# Designing a minibinder for ribosomal protein L38E

The target is LSU ribosomal protein L38E from Giardia intestinalis.

Target sequence: MPNTITEENLMKMIADGRGKRLVVKSYSTGRLQGKVKLKLRTSKYLYTLTVPNADDAKSIVKGCKDKVEVQYVNDSE

Starting binder sequence: SEGEMSEEDEKMQDKATKGMKKYGKSPKVKEYADDLEENDQSANVRGAVKKFVKENAKEIPPELKKHLKKVLGS

Co-folded model of the target and the binder:
């Protein structure tokens, strides 16, 4: 079970220096098509926020890319 | 254990769902891949996927079965 997290708490955790990287997974197929998951990778837990589109994801990443390593992945590769 | 998801489990789930989407043509396989993505199986990804394959063997194309054996390590 992933730990679902709010945008506010995700940004708080990143501002506090928590997490090894932020994984941004885009979905081009299935029920999640068009959505993006933002996953904060820590040593034990993967904290996950689902957003409805790439623009919302881009806005969030812009606010934290200077604080945490960002990795982009997709559901097809 | 409670909500843990190791980097290895994360990678295993990612590779498994990609293979299911690539080789799995049946609605049952597609739905299971979506369920995994929505729930992000955190513990025992290997066991969950093995159980699905065992219970749904007729729905699993040979190329997907081969892929999943490689991803799951057996």

Every structure and binding outcome described here is predicted by computation, not measured.

## Step 1

Q: What happens when the binder's Glu4 goes to Leu and Ser6 to Thr?

A: Predicted affinity is much lower than for the starting design. Both new loop residues touch target Tyr45, but position 4 leaves target Lys44. Binder Met5 trades backbone hydrogen bonds with target Arg41 and Lys44 for pairing with Leu46, suggesting an unfavorable loop shift.

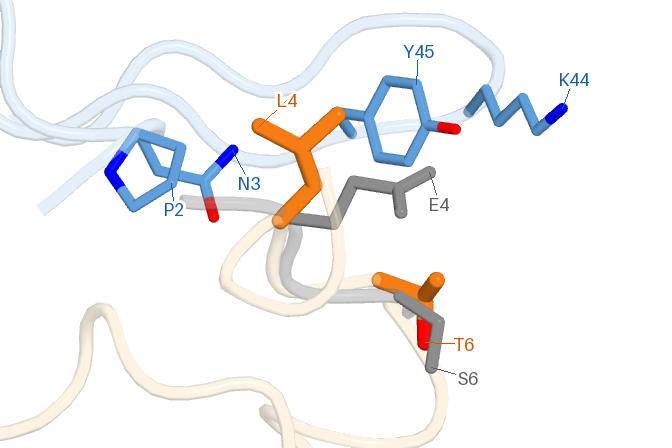
Glu4 to Leu and Ser6 to Thr near target Lys44 and Tyr45, with the old binder overlaid on the new pose (old side chains gray, new orange, target blue). Each close-up shows one of several predicted models, with close polar atoms joined by dashes; the text goes by what most predictions agree on, which may be fewer bonds.

## Step 2

Q: How do Glu10 to Asp and Asp14 to Glu, in the binder's first helix, fare?

A: The variant ranks far lower, with no reliable placement on the target. Originally, Glu10 forms a salt bridge with target Arg41, and Asp14 with target Lys25. Charge is preserved, so side-chain length probably matters at one or both positions.

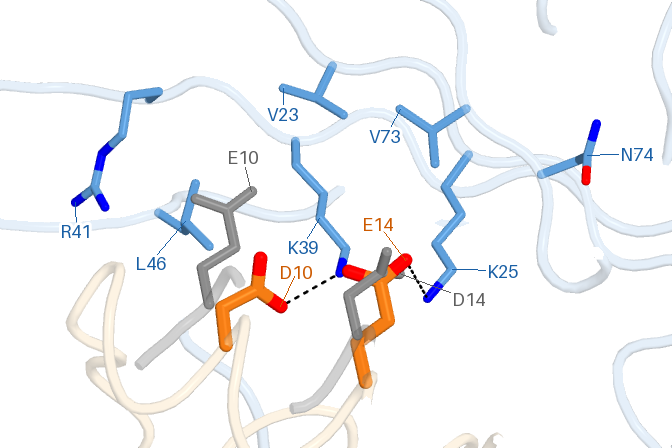
Glu10 to Asp and Asp14 to Glu near target Lys25, Arg41 and Leu46.

## Step 3

Q: What follows from Asp34 to Tyr and Glu37 to Asp in the binder's second helix?

A: The pair is predicted to impair binding greatly. Tyr34 gives up the salt bridge to target Arg31. The shorter Asp37 still pairs with target Lys25, but loses target Tyr27 and Lys37 and sits near the like-charged Asp75. Binder Asp14 also loses its salt bridge. Neither mutation can be blamed alone.

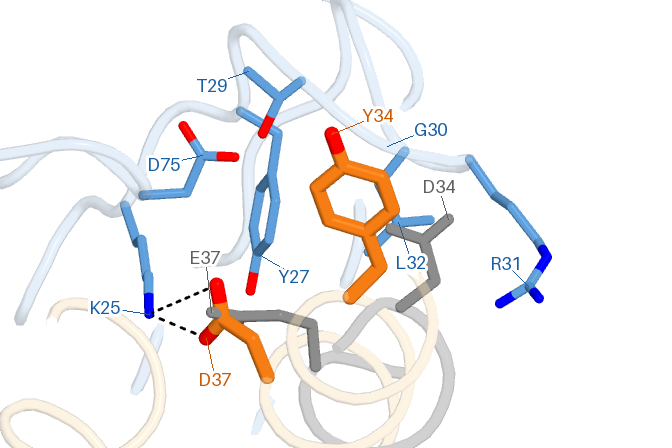
Asp34 to Tyr and Glu37 to Asp near target Lys25, Tyr27, Arg31 and Asp75.

## Step 4

Q: How does the binder respond to Glu38 to Arg and Asp40 to Leu?

A: It is far inferior by the score, and its pose is uncertain. Glu38 ordinarily pairs with target Arg31, and loop residue Asp40 with target Lys37 and Lys39. Reversing one charge and removing the other probably suits this basic patch poorly.

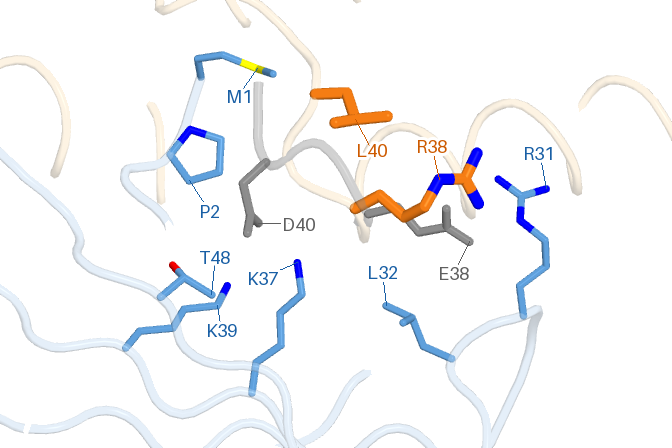
Glu38 to Arg and Asp40 to Leu, overlaid on the earlier pose near target Arg31, Lys37 and Lys39.

## Step 5

Q: What do the binder mutations Asp34 to Glu and Glu59 to Asp do?

A: Predicted affinity is about unchanged, and the starting design remains the best design so far. Glu34 keeps the salt bridge to target Arg31, while position 59, in the third helix, makes no lasting contact. Binder Glu37 loses its bonds to target Lys25 and Tyr27, suggesting these are dispensable.

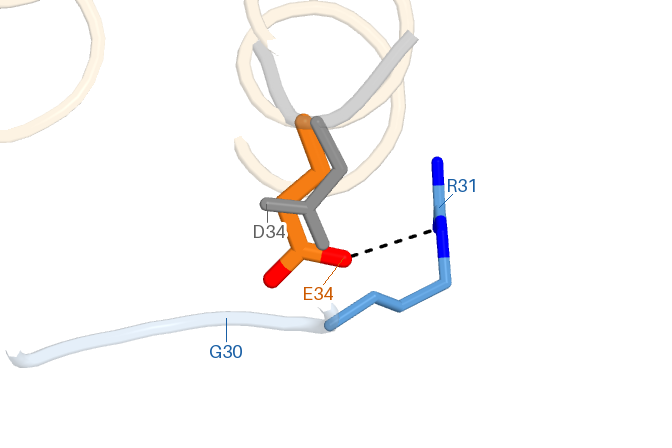
Asp34 to Glu beside target Gly30 and Arg31.

## Step 6

Q: What comes of changing binder Ser6 to Gly and Glu7 to Asp?

A: The design ranks much lower. At the start of the first helix, Glu7 pairs with target Lys20 and Arg21, whereas Asp7 pairs with Arg21 and Arg41. Position 6 only grazes the target either way. Shorter reach, or a loop loosened by glycine, may be responsible.

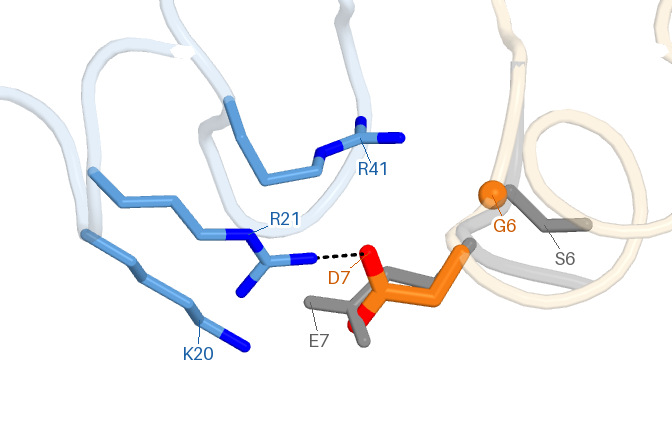
Ser6 to Gly and Glu7 to Asp near target Lys20, Arg21 and Arg41.

## Step 7

Q: How does the binder fare with Asp14 to Gln and Glu38 to Ala?

A: Predicted affinity is far lower, and no dependable pose emerges. Neutral side chains cannot reproduce the salt bridges from Asp14 to target Lys25 and from Glu38 to target Arg31, which plausibly weakens the hold of both helices.

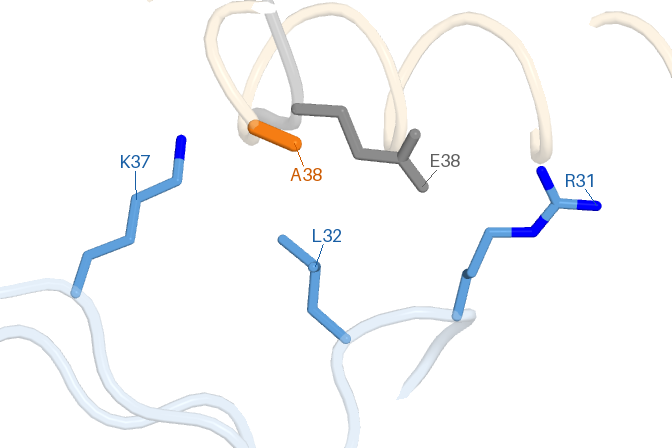
Glu38 to Ala near target Arg31, Leu32 and Lys37.

## Step 8

Q: What about Lys18 to Arg and Lys21 to Gln in the binder's first helix?

A: By the score, this variant is much inferior. Arg18 keeps a hydrogen bond to the backbone of target Asn74 but packs less against the target's tail. Gln21 loses lysine's hydrogen bond to target Thr29 and salt bridge to Asp75, so the missing positive charge may contribute.

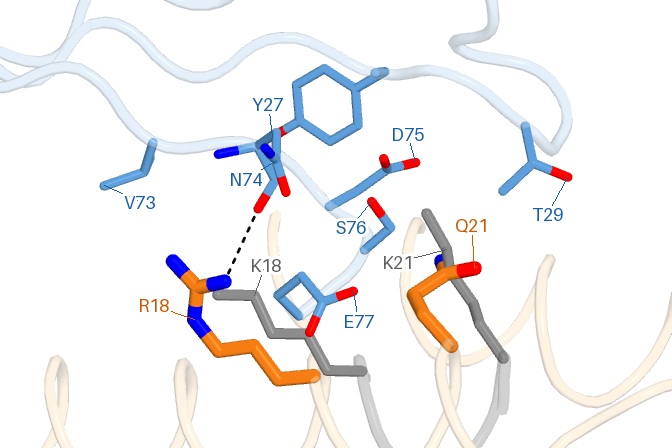
Lys18 to Arg and Lys21 to Gln near target Thr29, Asn74, Asp75 and Glu77.

## Step 9

Q: What is the effect of binder Glu7 to Ala and Glu10 to Leu?

A: They are predicted to impair binding severely, leaving the binder's position unclear. The glutamates together form salt bridges with target Lys20, Arg21 and Arg41. Leucine might suit the nearby target Leu46, but cannot supply that charge attraction.

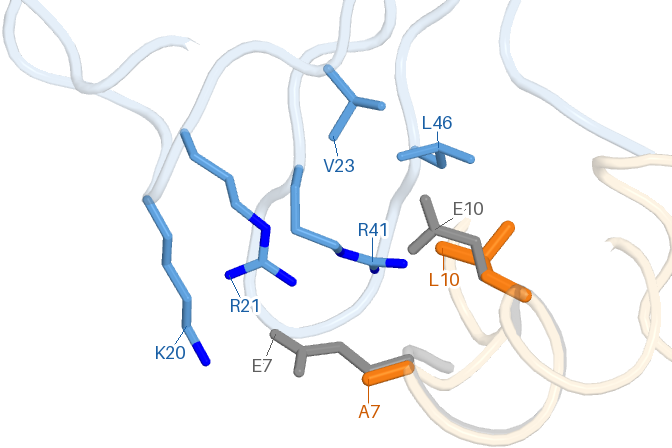
Glu7 to Ala and Glu10 to Leu, overlaid on the earlier pose near target Lys20, Arg21, Arg41 and Leu46.

## Step 10

Q: Where does a binder with Glu31 to Asp and Gln41 to Phe rank?

A: It ranks far lower and cannot be placed reliably. Helical Glu31 only brushes target Arg31, and loop residue Gln41 hardly meets target Met1, so the contacts do not explain the result.

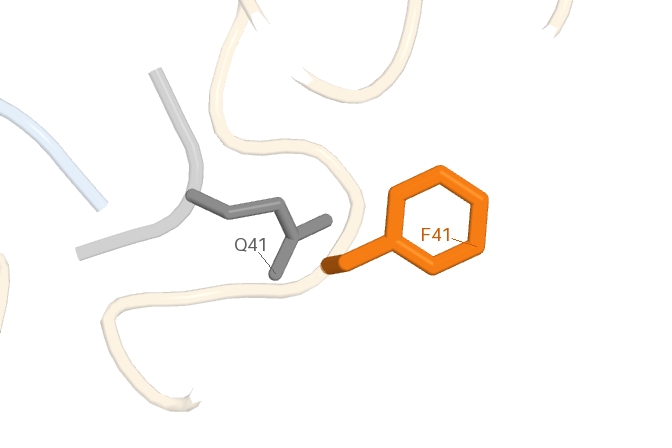
Gln41 to Phe, overlaid on the earlier pose, with no target residue close enough to draw.

## Step 11

Q: What happens with binder Asp34 to Ser and Asp40 to Trp?

A: Predicted affinity is much lower, with no trustworthy pose. The mutations remove acids that pair with target Arg31, Lys37 and Lys39. Lost charge or tryptophan's bulk at position 40 could be the cause, though serine's share is unknown.

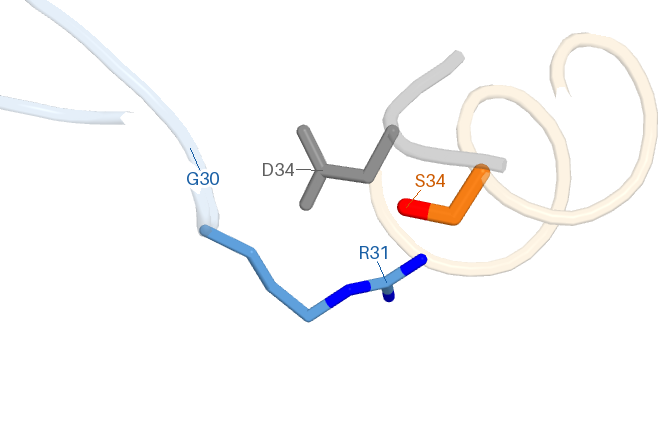
Asp34 to Ser, overlaid on the earlier pose beside target Gly30 and Arg31.

## Step 12

Q: How do binder Glu2 to Val and Lys18 to Val fare?

A: Predicted affinity is higher, and both mutations are carried forward in the best design so far. Loop position 2 still only skims target Tyr45. Val18 gives up lysine's hydrogen bonds to the backbone of target Asn74 and Glu77 but still rests against Ser76 and Glu77. Compact packing seems sufficient there, although no new contact explains the gain.

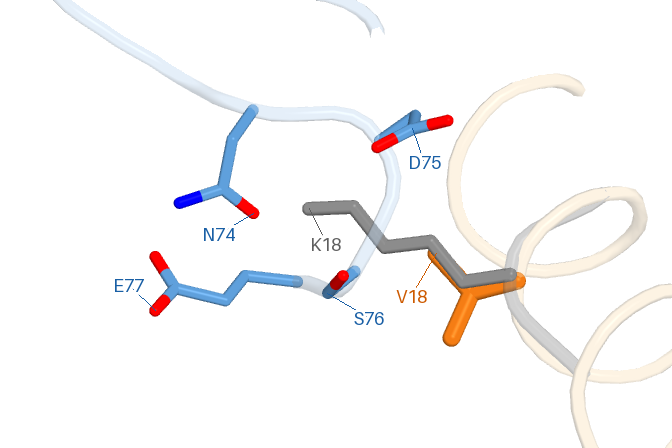
Lys18 to Val near target Asn74, Asp75, Ser76 and Glu77.

## Step 13

Q: What follows from adding Glu37 to Arg and Asn39 to Tyr to this binder?

A: The variant ranks far below the best design so far, and its pose is unresolved. Arginine replaces an acid that contacts target Lys25, Tyr27 and Lys37, and may be repelled by the lysines. Loop residue Asn39 makes only glancing contact, but tyrosine's bulk could also interfere.

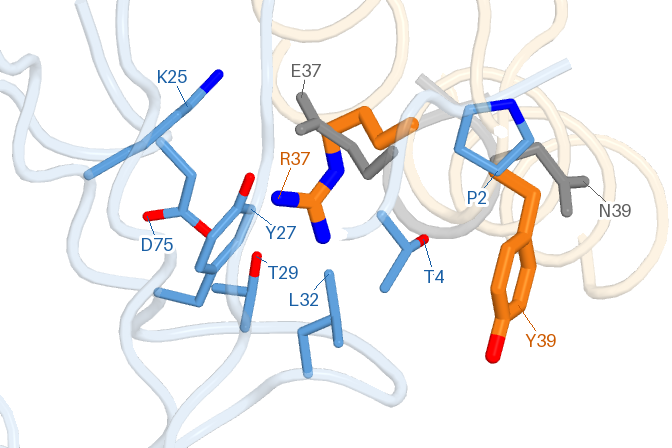
Glu37 to Arg and Asn39 to Tyr, overlaid on the earlier pose near target Pro2, Lys25 and Tyr27.

## Step 14

Q: What do binder Glu37 to His and Asp40 to Gln do?

A: They are predicted to impair binding sharply, with no convincing placement. In the best design so far, Glu37 pairs with target Lys25, while Asp40 pairs with target Lys37 and Lys39 and hydrogen-bonds to Thr48. Polarity without negative charge appears insufficient beside these lysines.

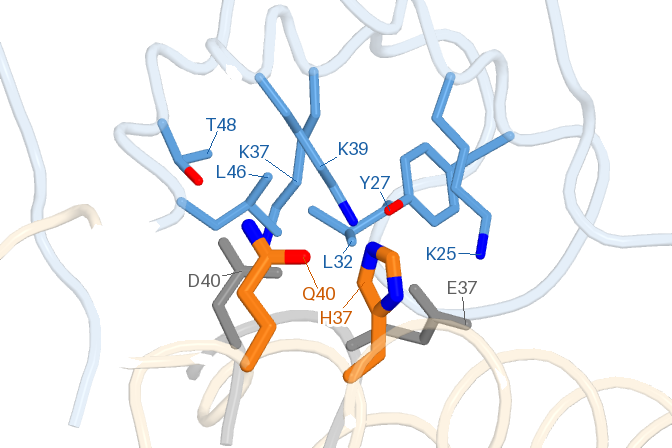
Glu37 to His and Asp40 to Gln, overlaid on the earlier pose near target Lys25, Lys37, Lys39 and Thr48.

## Step 15

Q: How does the binder respond to Asp34 to Tyr and Ser42 to Gln?

A: It is superior by the score and becomes the best design so far. Tyr34 lies against target Gly30 and Arg31 without aspartate's salt bridge, and loop position 42 loses its faint contact with target Met1. Binder Glu10 gains a salt bridge to target Lys39, while binder Glu37 loses its bonds to target Lys25 and Tyr27 but stays against the ring.

Neither mutation is isolated. Still, Tyr34 also appears in step 3, which suggests that Asp37, or that particular combination, causes the drop there.

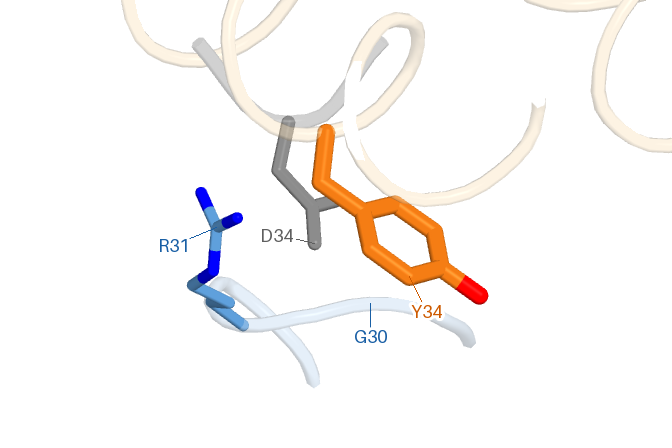
Asp34 to Tyr beside target Gly30 and Arg31.

## Step 16

Q: What comes of binder Tyr34 to Met and Glu37 to Leu?

A: Predicted affinity is far lower, and the binding arrangement is uncertain. Methionine may not match tyrosine's fit against target Gly30 and Arg31. Glu37 rests on target Tyr27 in polar surroundings that may suit leucine poorly, even though leucine removes a like charge near target Asp75.

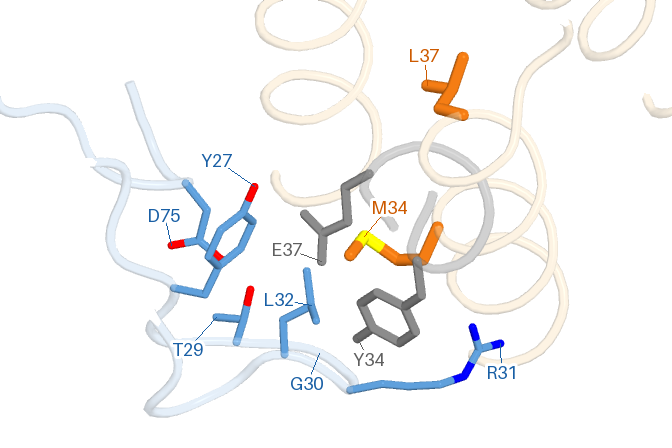
Tyr34 to Met and Glu37 to Leu, overlaid on the earlier pose near target Tyr27, Gly30, Arg31 and Asp75.

## Step 17

Q: What is the effect of binder Glu31 to Pro and Glu38 to Gln?

A: The design ranks much lower, without a dependable pose. Both glutamates form salt bridges with target Arg31 in the best design so far. Losing their charge is a likely cause, and proline may also distort the second helix.

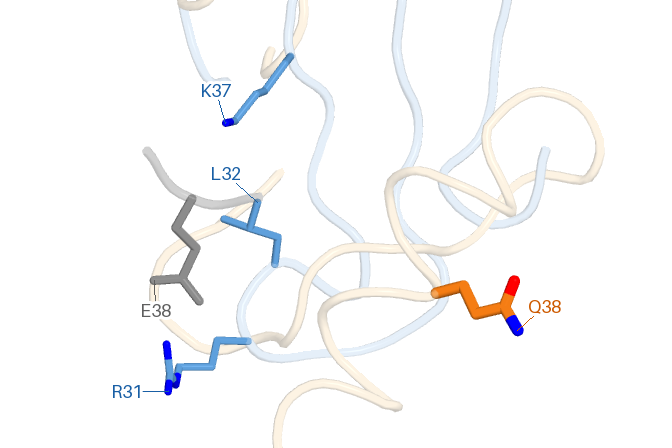
Glu38 to Gln, overlaid on the earlier pose near target Arg31, Leu32 and Lys37.

## What this target wants from a binder

The best design overall comes from step 15 and carries Glu2 to Val, Lys18 to Val, Asp34 to Tyr and Ser42 to Gln. It ranks far higher than the start, with a confidently predicted interface.

Final binder sequence: SVGEMSEEDEKMQDKATVGMKKYGKSPKVKEYAYDLEENDQQANVRGAVKKFVKENAKEIPPELKKHLKKVLGS

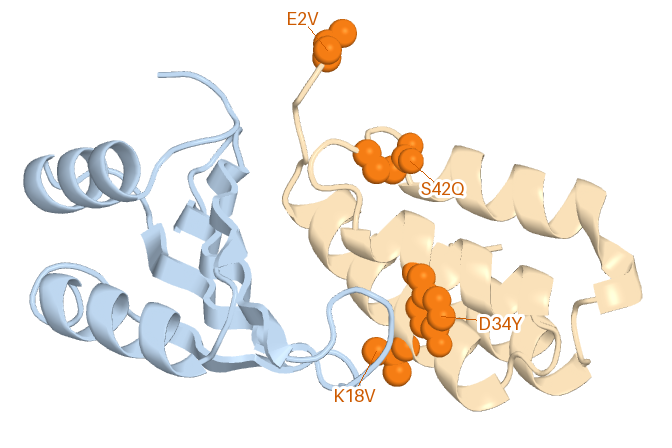
The final complex, with the target pale blue, the binder pale orange and side chains that differ from the start as orange spheres.

The predictions favor acidic side chains facing the target's lysines and arginines. On the binder's first helix, Glu7 meets target Lys20 and Arg21, Glu10 meets target Lys39 and Arg41, and Asp14 meets target Lys25. Further along, binder Glu31, Asp35 and Glu38 surround target Arg31, Glu37 rests on target Tyr27, and Asp40 pairs with target Lys37.

They also favor keeping binder Lys21 opposite target Asp75, and the Glu4 and Met5 loop against target Lys44, Tyr45 and Leu46. Uncharged packing residues are accommodated at binder positions 18 and 34, as valine and tyrosine respectively.

Because the mutations come in pairs, individual preferences remain inferences. The predictions argue against neutralizing or reversing the acids at binder positions 7, 10, 14, 37, 38 and 40, and against treating Asp and Glu as interchangeable at positions 7, 10, 14 and 37.